Q: The target is a YcfA family protein from the unclassified Parcubacteria group, possibly just one domain of it.
Target sequence: MGEYANVKIKKLLNFIKRLVSHNKDLQLVQGGRHNYLVKYPFWSRPFPIPFKQRIVSKFIVKDLKEALVKDNICTEEEFDNEFK
The binder is an antibody Fv, heavy-chain then light-chain: VH: DVQLQESGPSLVKPSQTLSLTCSVTGDSISSGHWSWIRKFPGNRLEYMGYVGSNGRTYYNPSLKSRISITRDTSKNQYYLDLNSVTTEDTATYYCANAAFDYWGQGTLVTVSA VL: DIVLTQSPATLSVTPGNSVSLSCRASQSIDEALHWYQQKSHESPRLLIKYASELESGIPSRFRGRGRGTRFRLSINSVETEDFGMYFCQQHENRLFTFGGGTKLEIK

Backbone model:
């Protein structure tokens, strides 16, 4: 059992939607059949979130956290309060 | 609609500090990233840096010892200070939002004795 | 630093004809490239994001292509309002850099 091992896709997407409501430059769009894309202008490419499985890979969750925190889209505490 | 507007002096003497203000309406600067860009005579554009949502900054390494970008969220303004200017700092200065889809009109600053 | 080289420096065209502008990166930047238009006495106007994604409100005669180190901006059937400067800009890293520009002028 590791950090972020049980993050449900629905909960992750709802958190991202809340962030989008507070930051005009953050976007959540559907990229393909099985991916959402999180977009921020300073990122060199969109961040994909697969939604085929109900539980999101802990590695994707950790990488998304790092990207969001690096650009102060959310704090580490805000993210961890939601998912740890 | 987001609007950005640069203001400040049009003439600065060598060795002084160039100080500019960007006033933002239609969006809060408390979130996002807020940039300064300049355009030299001859149409060369240079990214100068930004201030982010928590006040953290990024500066172009070529300017790192001379540049400061700050903000005042209560006034919805952010600022450029460029120290120890020379005539090579003569340029049109722009402020812009994170997505670079909103830019100020630009303000020409001439550095001359 | 990632250097962007634009060519040609100046491109003369009769309205109604099509043109293609080039931007070359000194290293691979995948699709992390924007295109801007700047007319005299105006601020830059974002045209294309991520090499090929048209910005909202930009006419469909503008088209971006490219990946890696070679990028092109095409303008199909140039209109009189299209004359001005065109810049590419990379966003692969935080030190954003711009190309030297292409001036599009009436022939």
């Amino acid at each position: 059992m590791g950090e972020y091992a049980n993050v449900k896709i629905k909960k992750l997407l709802n958190f991202i939607k809340r962030l989008v409501s507070h930051n005009k430059d953050l976007q959540l769009v559907q990229g393909g059949r099985h991916n959402y894309l999180v977009k921020y202008p300073f990122w060199s490419r969109p961040f994909p979130i697969p939604f085929k499985q109900r539980i999101v890979s802990k590695f994707i969750v950790k990488d998304l956290k790092e990207a969001l925190v690096k650009d102060n889209i959310c704090t580490e505490e805000e993210f961890d309060n939601e998912f740890k | 609609d987001v609007q950005l507007q640069e203001s400040g002096p049009s003439l600065v003497k060598p060795s002084q500090t160039l100080s500019l203000t960007c006033s933002v309406t239609g969006d809060s600067i408390s979130s996002g990233h807020w940039s300064w860009i300049r355009k030299f005579p001859g149409n060369r554009l240079e990214y100068m840096g930004y201030v982010g949502s928590n006040g953290r900054t990024y500066y172009n390494p070529s300017l790192k010892s001379r540049i400061s970008i700050t903000r005042d969220t209560s006034k919805n303004q952010y600022y450029l200070d460029l120290n120890s200017v020379t005539t090579e700092d003569t340029a049109t200065y722009y402020c812009a939002n994170a997505a670079f889809d909103y830019w100020g009109q630009g303000t020409l600053v001439t550095v001359s004795a | 630093d990632i250097v962007l080289t634009q060519s040609p420096a100046t491109l003369s065209v009769t309205p109604g004809n099509s043109v293609s502008l080039s931007c070359r990166a000194s290293q691979s930047i995948d699709e992390a490239l924007h295109w801007y238009q700047q007319k005299s006495h105006e601020s830059p106007r974002l045209l294309i994001k991520y090499a090929s994604e048209l910005e909202s409100g930009i006419p469909s005669r503008f088209r971006g292509r490219g990946r890696g180190t070679r990028f092109r901006l095409s303008i199909n059937s140039v209109e009189t309002e299209d004359f001005g400067m065109y810049f590419c800009q990379q966003h692969e890293n935080r030190l954003f850099t711009f190309g030297g520009g292409t001036k599009l002028e009436i022939k």
Where does the binder sit?

A: Mostly on two target loops, Asn23 to Asp25 and Tyr40 to Pro46, with neighbours such as Lys39, Asp71 and Asn72. Target Phe42 is the greasy centre, touched by heavy-chain His33, Tyr50 and Ala98 and light-chain Arg94 and Phe96. Charged pairs surround it: light-chain Glu53 with target Lys39, Asp30 and Glu92 with Arg45, and Arg94 with Asp71. All structures here are modelled, and any effect on binding is a computed prediction, not a measurement.

Q: Take heavy-chain F100Y (CDR-H3) with light-chain Y50K (CDR-L2) and R94T (CDR-L3). Could these swaps cost the binder some of its grip on the target?

A: Yes, the predicted grip loosens greatly, and the starting design remains the incumbent. The model finds no reliable placement for this mutant, so its new contacts can't be read. In the incumbent, light-chain Arg94 packs against target Phe42 and pairs with Asp71. Thr94 has no charge to offer Asp71, which may be part of the loss.

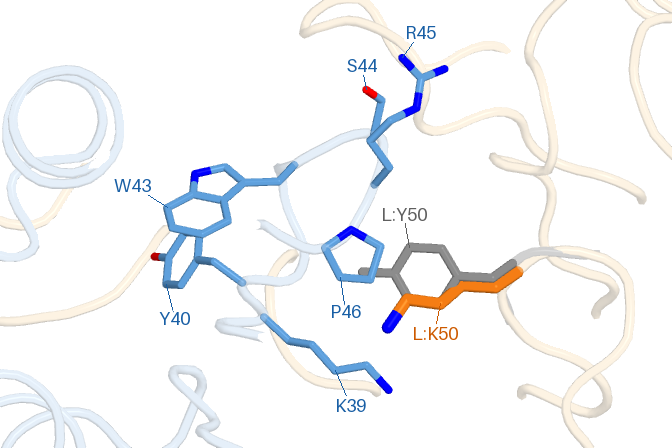
Light-chain Y50K, old side chain gray and new one orange, laid onto the earlier pose near target Lys39, Tyr40, Trp43, Ser44, Arg45 and Pro46 in blue. Each close-up shows one of several predicted models, with close polar atoms joined by dashes; the text counts only contacts that most of the models share.

Q: Do heavy-chain Y50N (CDR-H2) and A99V (CDR-H3) impair binding to the target?

A: Yes, binding is predicted to be impaired, so the incumbent stays. Asn50 still touches target Phe42 and Val99 still touches Pro41. Around them, heavy-chain His33 leaves target Tyr40 and Asp71 for hydrogen bonds with Asp25, and Ser53 loses its bond to the backbone of Asn72. Small, polar Asn is probably a poorer partner for Phe42 than aromatic Tyr, though Val99 may share the blame.

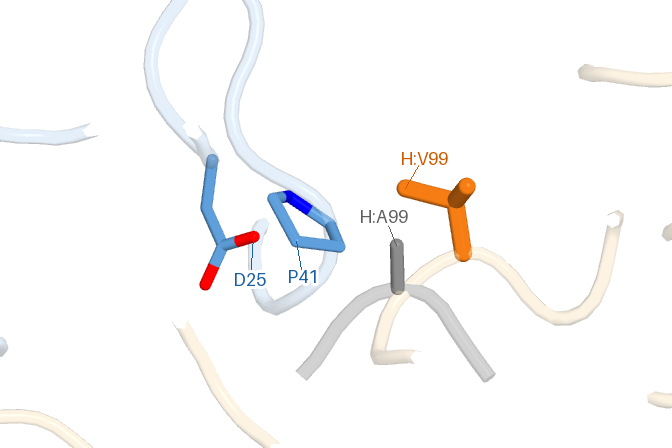
Heavy-chain A99V near target Asp25 and Pro41.

Q: Is the mutant with heavy-chain S53D (CDR-H2) and A98T (CDR-H3) worse at binding than the incumbent?

A: Yes, it is predicted to be worse, and it is dropped. Asp53 gives up Ser53's hydrogen bond to the backbone of target Asn72 and merely nears Asn23. Thr98 keeps Phe42 but loses Asp25, while heavy-chain His33 again trades Tyr40 and Asp71 for Asp25. Thr is bulkier and more polar than Ala, which may suit the spot beside Phe42 less well; the two swaps can't be separated.

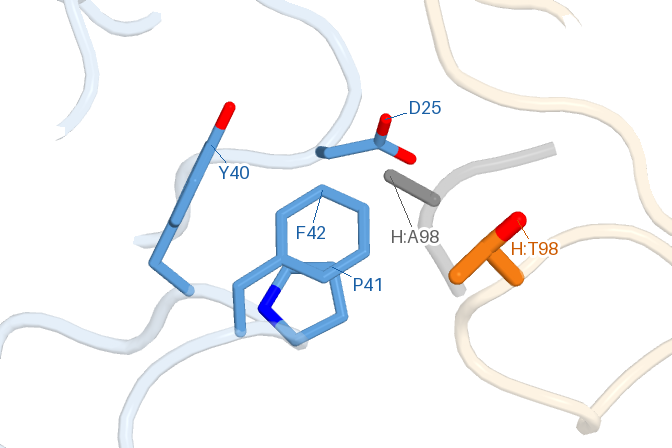
Heavy-chain A98T near target Asp25, Tyr40, Pro41 and Phe42.

Q: Good or bad for binding: heavy-chain H33S (CDR-H1) with R56D (CDR-H2)?

A: Good, by prediction: this mutant becomes the incumbent. His33 had bonded to target Tyr40 and packed on Tyr40, Phe42 and Asp71. Ser33 keeps Phe42 and hydrogen-bonds to Asp25 through both backbone and side chain. The binder also shifts: heavy-chain Ser31 gains a backbone bond with Lys24 and Ala98 reaches Pro41, while Ser53 and Asn54 let go of Asn72. Residue 56 stays at the fringe either way. A small hydroxyl beside acidic Asp25 is a plausible reason for the gain.

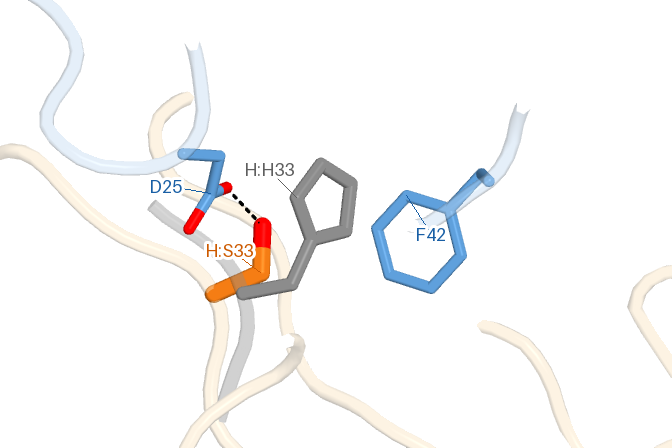
Heavy-chain H33S, with the old binder laid onto the new pose, near target Asp25 and Phe42.

Q: Could heavy-chain N54D (CDR-H2) and A99S (CDR-H3), with light-chain F96Y (CDR-L3), cost the binder some of its grip?

A: Yes, a large predicted loss, and the incumbent holds. In the incumbent, heavy-chain Asn54 and Ala99 only skirt target Asn72 and Pro41, whereas light-chain Phe96 packs firmly on Phe42. With no dependable pose for the mutant, the contacts can't say which swap does the harm.

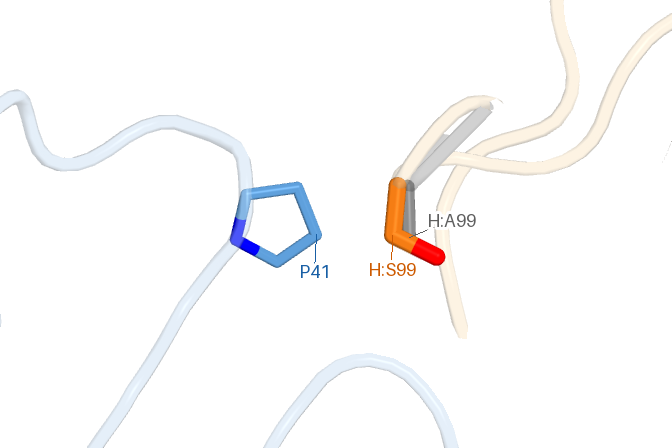
Heavy-chain A99S, laid onto the earlier pose, near target Pro41.

Q: Do heavy-chain S33H (CDR-H1) and D56L (CDR-H2), with light-chain F96L (CDR-L3), impair binding?

A: Yes, severely, according to the prediction, and the swaps are discarded. S33H brings back the starting residue in place of the Ser that bonds to target Asp25. F96L removes an aromatic ring from Phe42, a possible factor. Again the modelled placement is too uncertain to show what replaces those contacts.

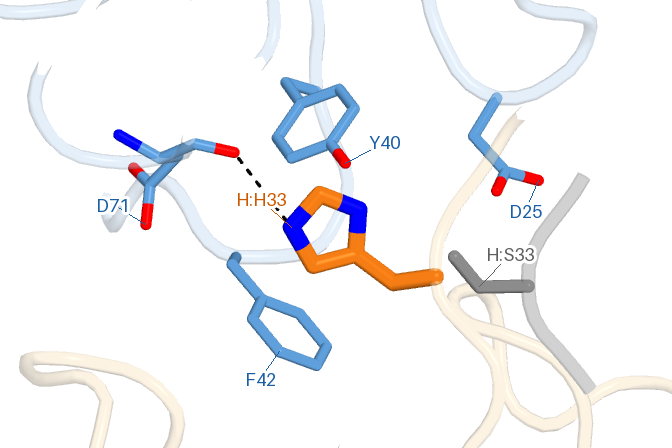
Heavy-chain S33H near target Asp25, Tyr40, Phe42 and Asp71.

Q: Is the mutant with heavy-chain Y50L (CDR-H2) and light-chain A32G (CDR-L1) and F96L (CDR-L3) worse than the incumbent?

A: Yes, far worse by prediction; the incumbent is unchanged. Leu50 and Leu96 both still touch target Phe42, but heavy-chain Ser33 no longer does. Gly32 has only a faint contact with Ser44, and light-chain His91 loses Ser44 too. Replacing two aromatic rings around Phe42 with aliphatic chains may weaken the core.

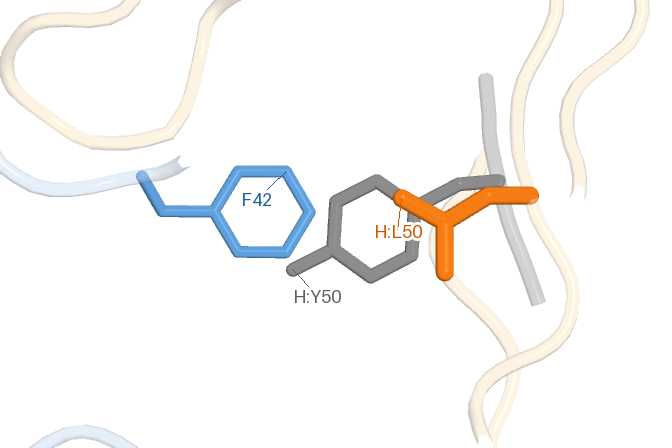
Heavy-chain Y50L near target Phe42.

Q: Good or bad for binding: light-chain E53Q (CDR-L2) with R94K (CDR-L3)?

A: Bad, the model predicts, so neither is kept. Lys94 preserves Arg94's packing on target Phe42 and its salt bridge with Asp71. Gln53, being neutral, can't keep Glu53's salt bridge with Lys39 and hardly meets it. That lost charge pair is the likelier cause, though R94K isn't cleared.

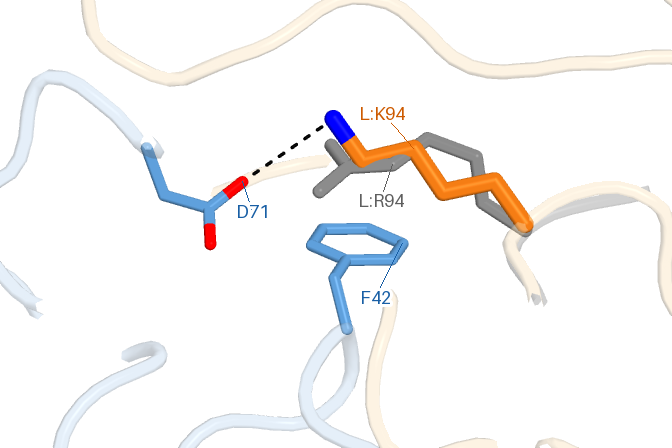
Light-chain R94K near target Phe42 and Asp71.

Q: Could heavy-chain S33G (CDR-H1) and N54Y (CDR-H2), with light-chain F96N (CDR-L3), cost the binder some of its grip?

A: Yes, much of it, by prediction, and the incumbent stands. Gly33 keeps the backbone bond to target Asp25 but loses the side-chain bond and the packing on Phe42. Asn96 also slips from Phe42. Tyr54 finds only glancing contact with Asn72 and Ile73, though heavy-chain Asp56 now packs on Asn72. Less nonpolar cover over Phe42 may explain the drop.

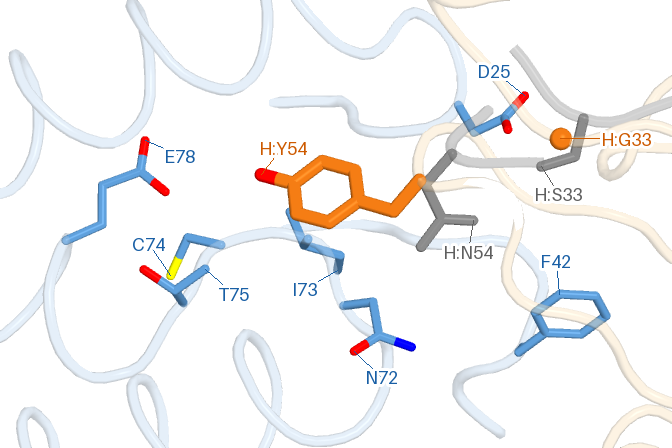
Heavy-chain S33G and N54Y near target Asp25, Phe42, Asn72, Ile73, Cys74, Thr75 and Glu78.

Q: Do heavy-chain S31R and S33K (both CDR-H1), with light-chain E92Y (CDR-L3), impair binding?

A: Yes, predicted binding is impaired, and the incumbent remains. Lys33 gains a salt bridge with target Asp71, a bond to its backbone, and packing on Tyr40 and Phe42, but gives up Asp25. Arg31 loses Ser31's contacts with Lys24; their like charges may be one reason. Tyr92, like Glu92, only grazes Ser44. Elsewhere, heavy-chain Ala98 gains Asp25 and light-chain His91 bonds to the backbone of Trp43, evidently not enough to compensate.

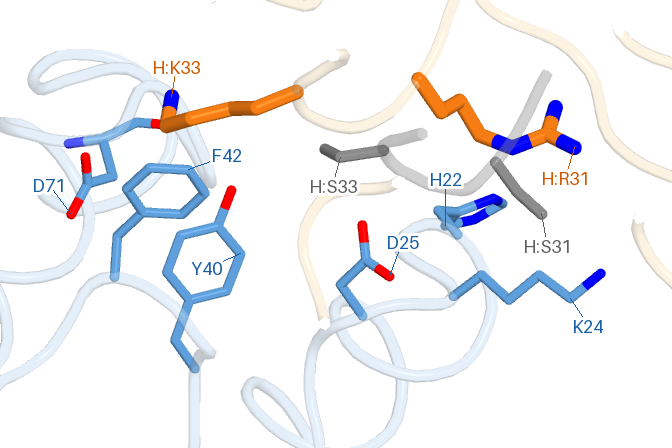
Heavy-chain S33K and S31R near target His22, Lys24, Asp25, Tyr40, Phe42 and Asp71.

Q: Is the mutant with heavy-chain W34Y (CDR-H1) and light-chain A32S (CDR-L1) and H91M (CDR-L3) worse than the incumbent?

A: Yes, predicted to be far worse, and not carried forward. Light-chain Ala32 and His91 pack on target Ser44 in the incumbent, while heavy-chain Trp34 has no steady target contact. The mutant's pose is unreliable, and the known contacts don't explain so large a fall.

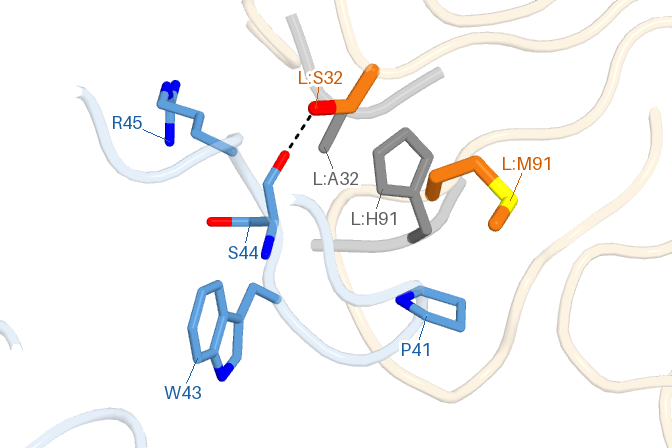
Light-chain H91M and A32S near target Pro41, Trp43, Ser44 and Arg45.

Q: Good or bad for binding: heavy-chain G32R (CDR-H1) with light-chain D30Q (CDR-L1) and Y50I (CDR-L2)?

A: Neither, by prediction: it roughly ties, and the incumbent is retained. Arg32 packs on target Lys24, which Gly32 only brushed. Gln30 replaces the salt bridge to Arg45 with a hydrogen bond, and Ile50 keeps Pro46 but loses Arg45. These small gains and losses may simply offset.

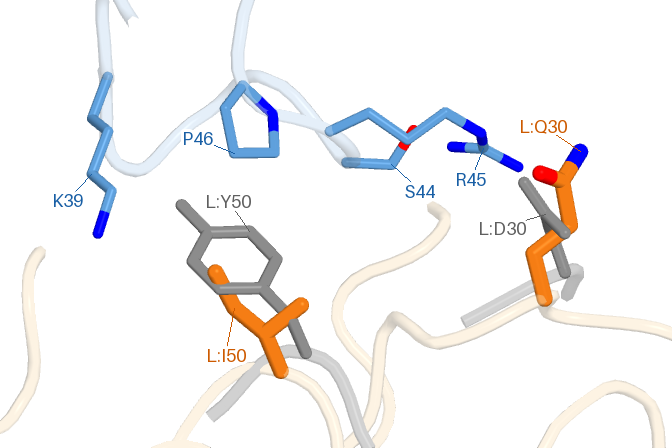
Light-chain Y50I and D30Q near target Lys39, Ser44, Arg45 and Pro46.

Q: Could heavy-chain S53Y (CDR-H2) and A99W (CDR-H3), with light-chain E92Y (CDR-L3), cost the binder some of its grip?

A: No, the predicted grip tightens, and this mutant is the new incumbent. Ala99 barely met target Pro41; Trp99 packs on Gln27, Lys39, Tyr40 and Pro41, and its side chain bonds to the backbone of Asp25. Tyr53 now packs on Asn23, while Tyr92 still only brushes Ser44. Trp's broad aromatic surface is a likely contributor, but no mutant isolates it.

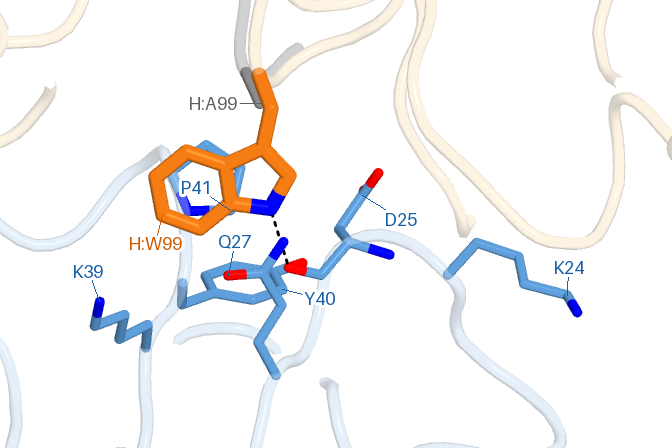
Heavy-chain A99W near target Lys24, Asp25, Gln27, Lys39, Tyr40 and Pro41.

Q: Do heavy-chain D27R (CDR-H1) and Y53F (CDR-H2), with light-chain F96D (CDR-L3), impair binding?

A: Yes, badly, the model predicts, and the incumbent survives. It had heavy-chain Asp27 on target Lys24, Tyr53 on Asn23 and light-chain Phe96 on Phe42. No trustworthy pose shows what follows. Putting a charged Asp beside greasy Phe42 is a plausible fault, but the swaps came together.

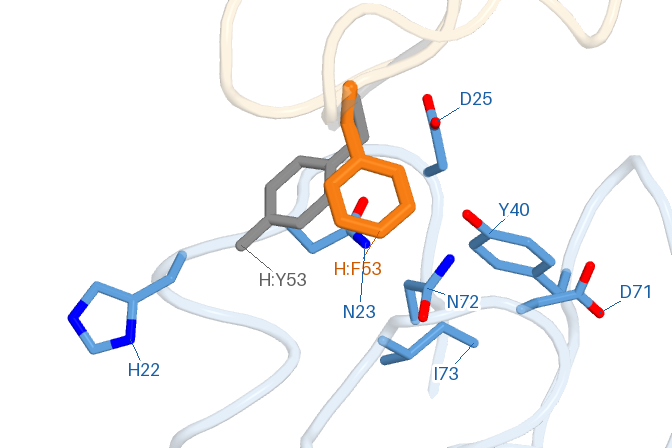
Heavy-chain Y53F, laid onto the earlier pose, near target His22, Asn23, Asp25, Tyr40, Asp71, Asn72 and Ile73.

Q: Is the mutant with heavy-chain A98T (CDR-H3) and light-chain Y50V (CDR-L2) worse than the incumbent?

A: Yes, far worse by prediction, so it goes no further. Thr98 still packs on target Pro41 and Phe42, but heavy-chain Ser33 loses Phe42. Val50 loses all of Tyr50's contacts with Lys39, Arg45 and Pro46. Val is probably too small to cover that patch.

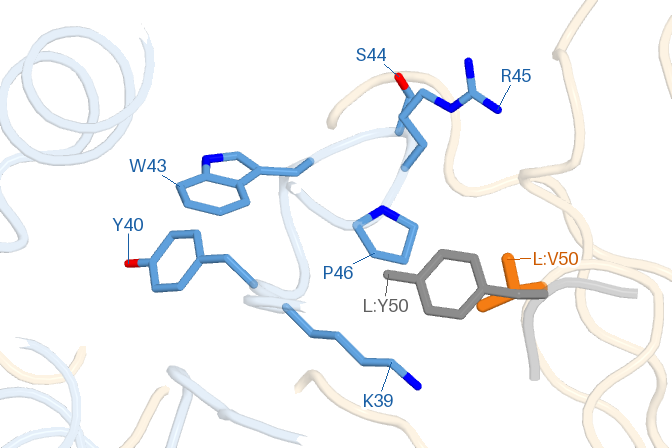
Light-chain Y50V near target Lys39, Tyr40, Trp43, Ser44, Arg45 and Pro46.

Q: Good or bad for binding: heavy-chain D56E (CDR-H2) with light-chain D30N (CDR-L1)?

A: Neither; the two are predicted to be comparable, and the incumbent is kept. Glu56 stays marginal, now near target Asp71 instead of Asn72. Neutral Asn30 loses the salt bridge with Arg45, which suggests that this charge pair contributes little.

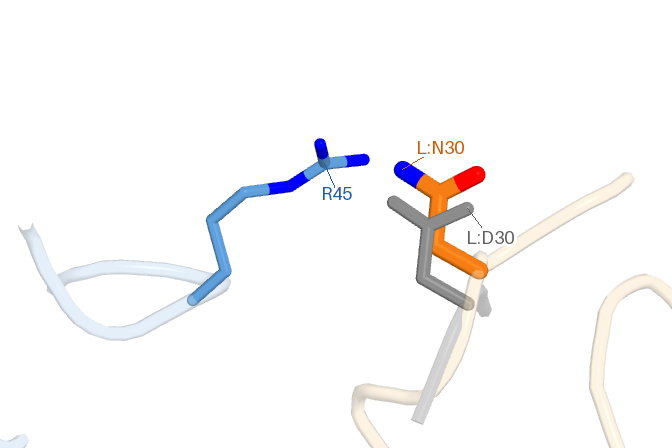
Light-chain D30N near target Arg45.

Q: Could heavy-chain S33H (CDR-H1), N54S (CDR-H2) and W99R (CDR-H3) cost the binder some of its grip?

A: Yes, a large predicted loss. His33 keeps Ser33's contacts with target Asp25 and Phe42, and Ser54 has no steady contact. Arg99 retains Gln27 and bonds to the backbone of Lys24, but loses Asp25, Lys39, Tyr40 and Pro41. Losing Trp's aromatic cover is the likeliest reason, even though heavy-chain Tyr53 gains a bond to the backbone of Asn72.

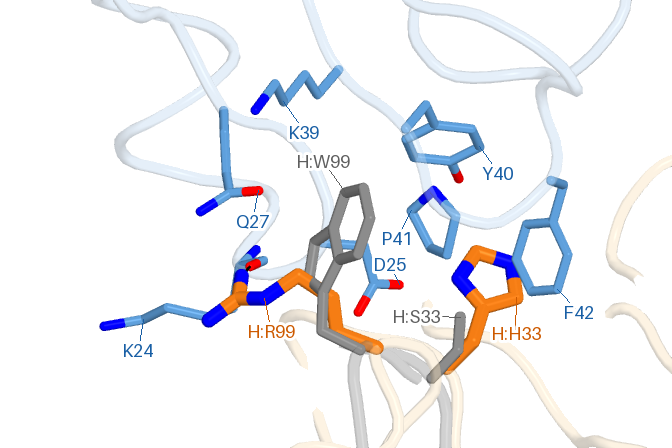
Heavy-chain W99R and S33H near target Lys24, Asp25, Gln27, Lys39, Tyr40, Pro41 and Phe42.

Q: Which design ends up best?

A: The incumbent, carrying heavy-chain H33S, S53Y, R56D and A99W and light-chain E92Y. It is predicted to bind far better than the start, with a confidently modelled interface; whether it really binds is unknown.
Final sequence, heavy-chain then light-chain: VH: DVQLQESGPSLVKPSQTLSLTCSVTGDSISSGSWSWIRKFPGNRLEYMGYVGYNGDTYYNPSLKSRISITRDTSKNQYYLDLNSVTTEDTATYYCANAWFDYWGQGTLVTVSA VL: DIVLTQSPATLSVTPGNSVSLSCRASQSIDEALHWYQQKSHESPRLLIKYASELESGIPSRFRGRGRGTRFRLSINSVETEDFGMYFCQQHYNRLFTFGGGTKLEIK

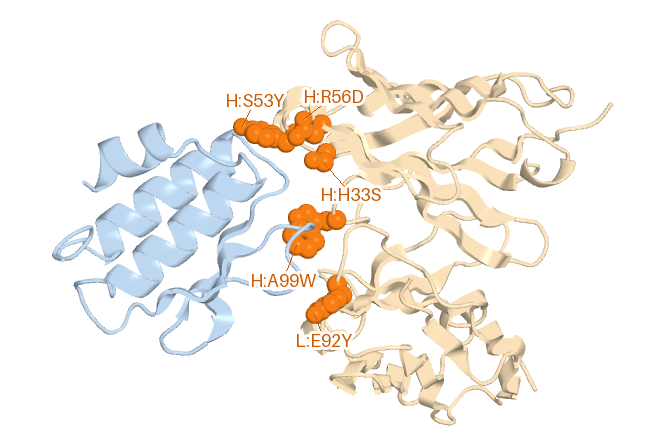
The whole final complex, target pale blue and binder pale orange, with side chains that differ from the start as orange spheres.

Q: What does this target want from a binder?

A: The predictions favor an aromatic cluster around target Phe42: heavy-chain Tyr50 and light-chain Phe96, with small Ala98 beside them on the heavy-chain. Every mutant that changes one of these three does worse, always alongside other swaps. At heavy-chain 33, small, hydroxyl-bearing Ser is favored for Asp25; mutants with His, Gly or Lys there all fall behind. At heavy-chain 99, a broad aromatic such as Trp appears to suit the Tyr40 and Pro41 surface, whereas Val, Ser and Arg appear only in losing mutants.

On the light-chain, an acid at 53 is favored opposite Lys39, and a positive charge at 94 opposite Asp71. Position 50 seems to need enough nonpolar reach for Pro46: Ile holds level with Tyr, while the mutants with Val or Lys do far worse. Position 30 looks tolerant, since Gln and Asn both pass without a clear change. What to avoid, then, is thinning the cover over Phe42, placing polar or charged groups at light-chain 96, or neutralizing Glu53. Because the swaps came in groups, each lesson is a lean, not a proof.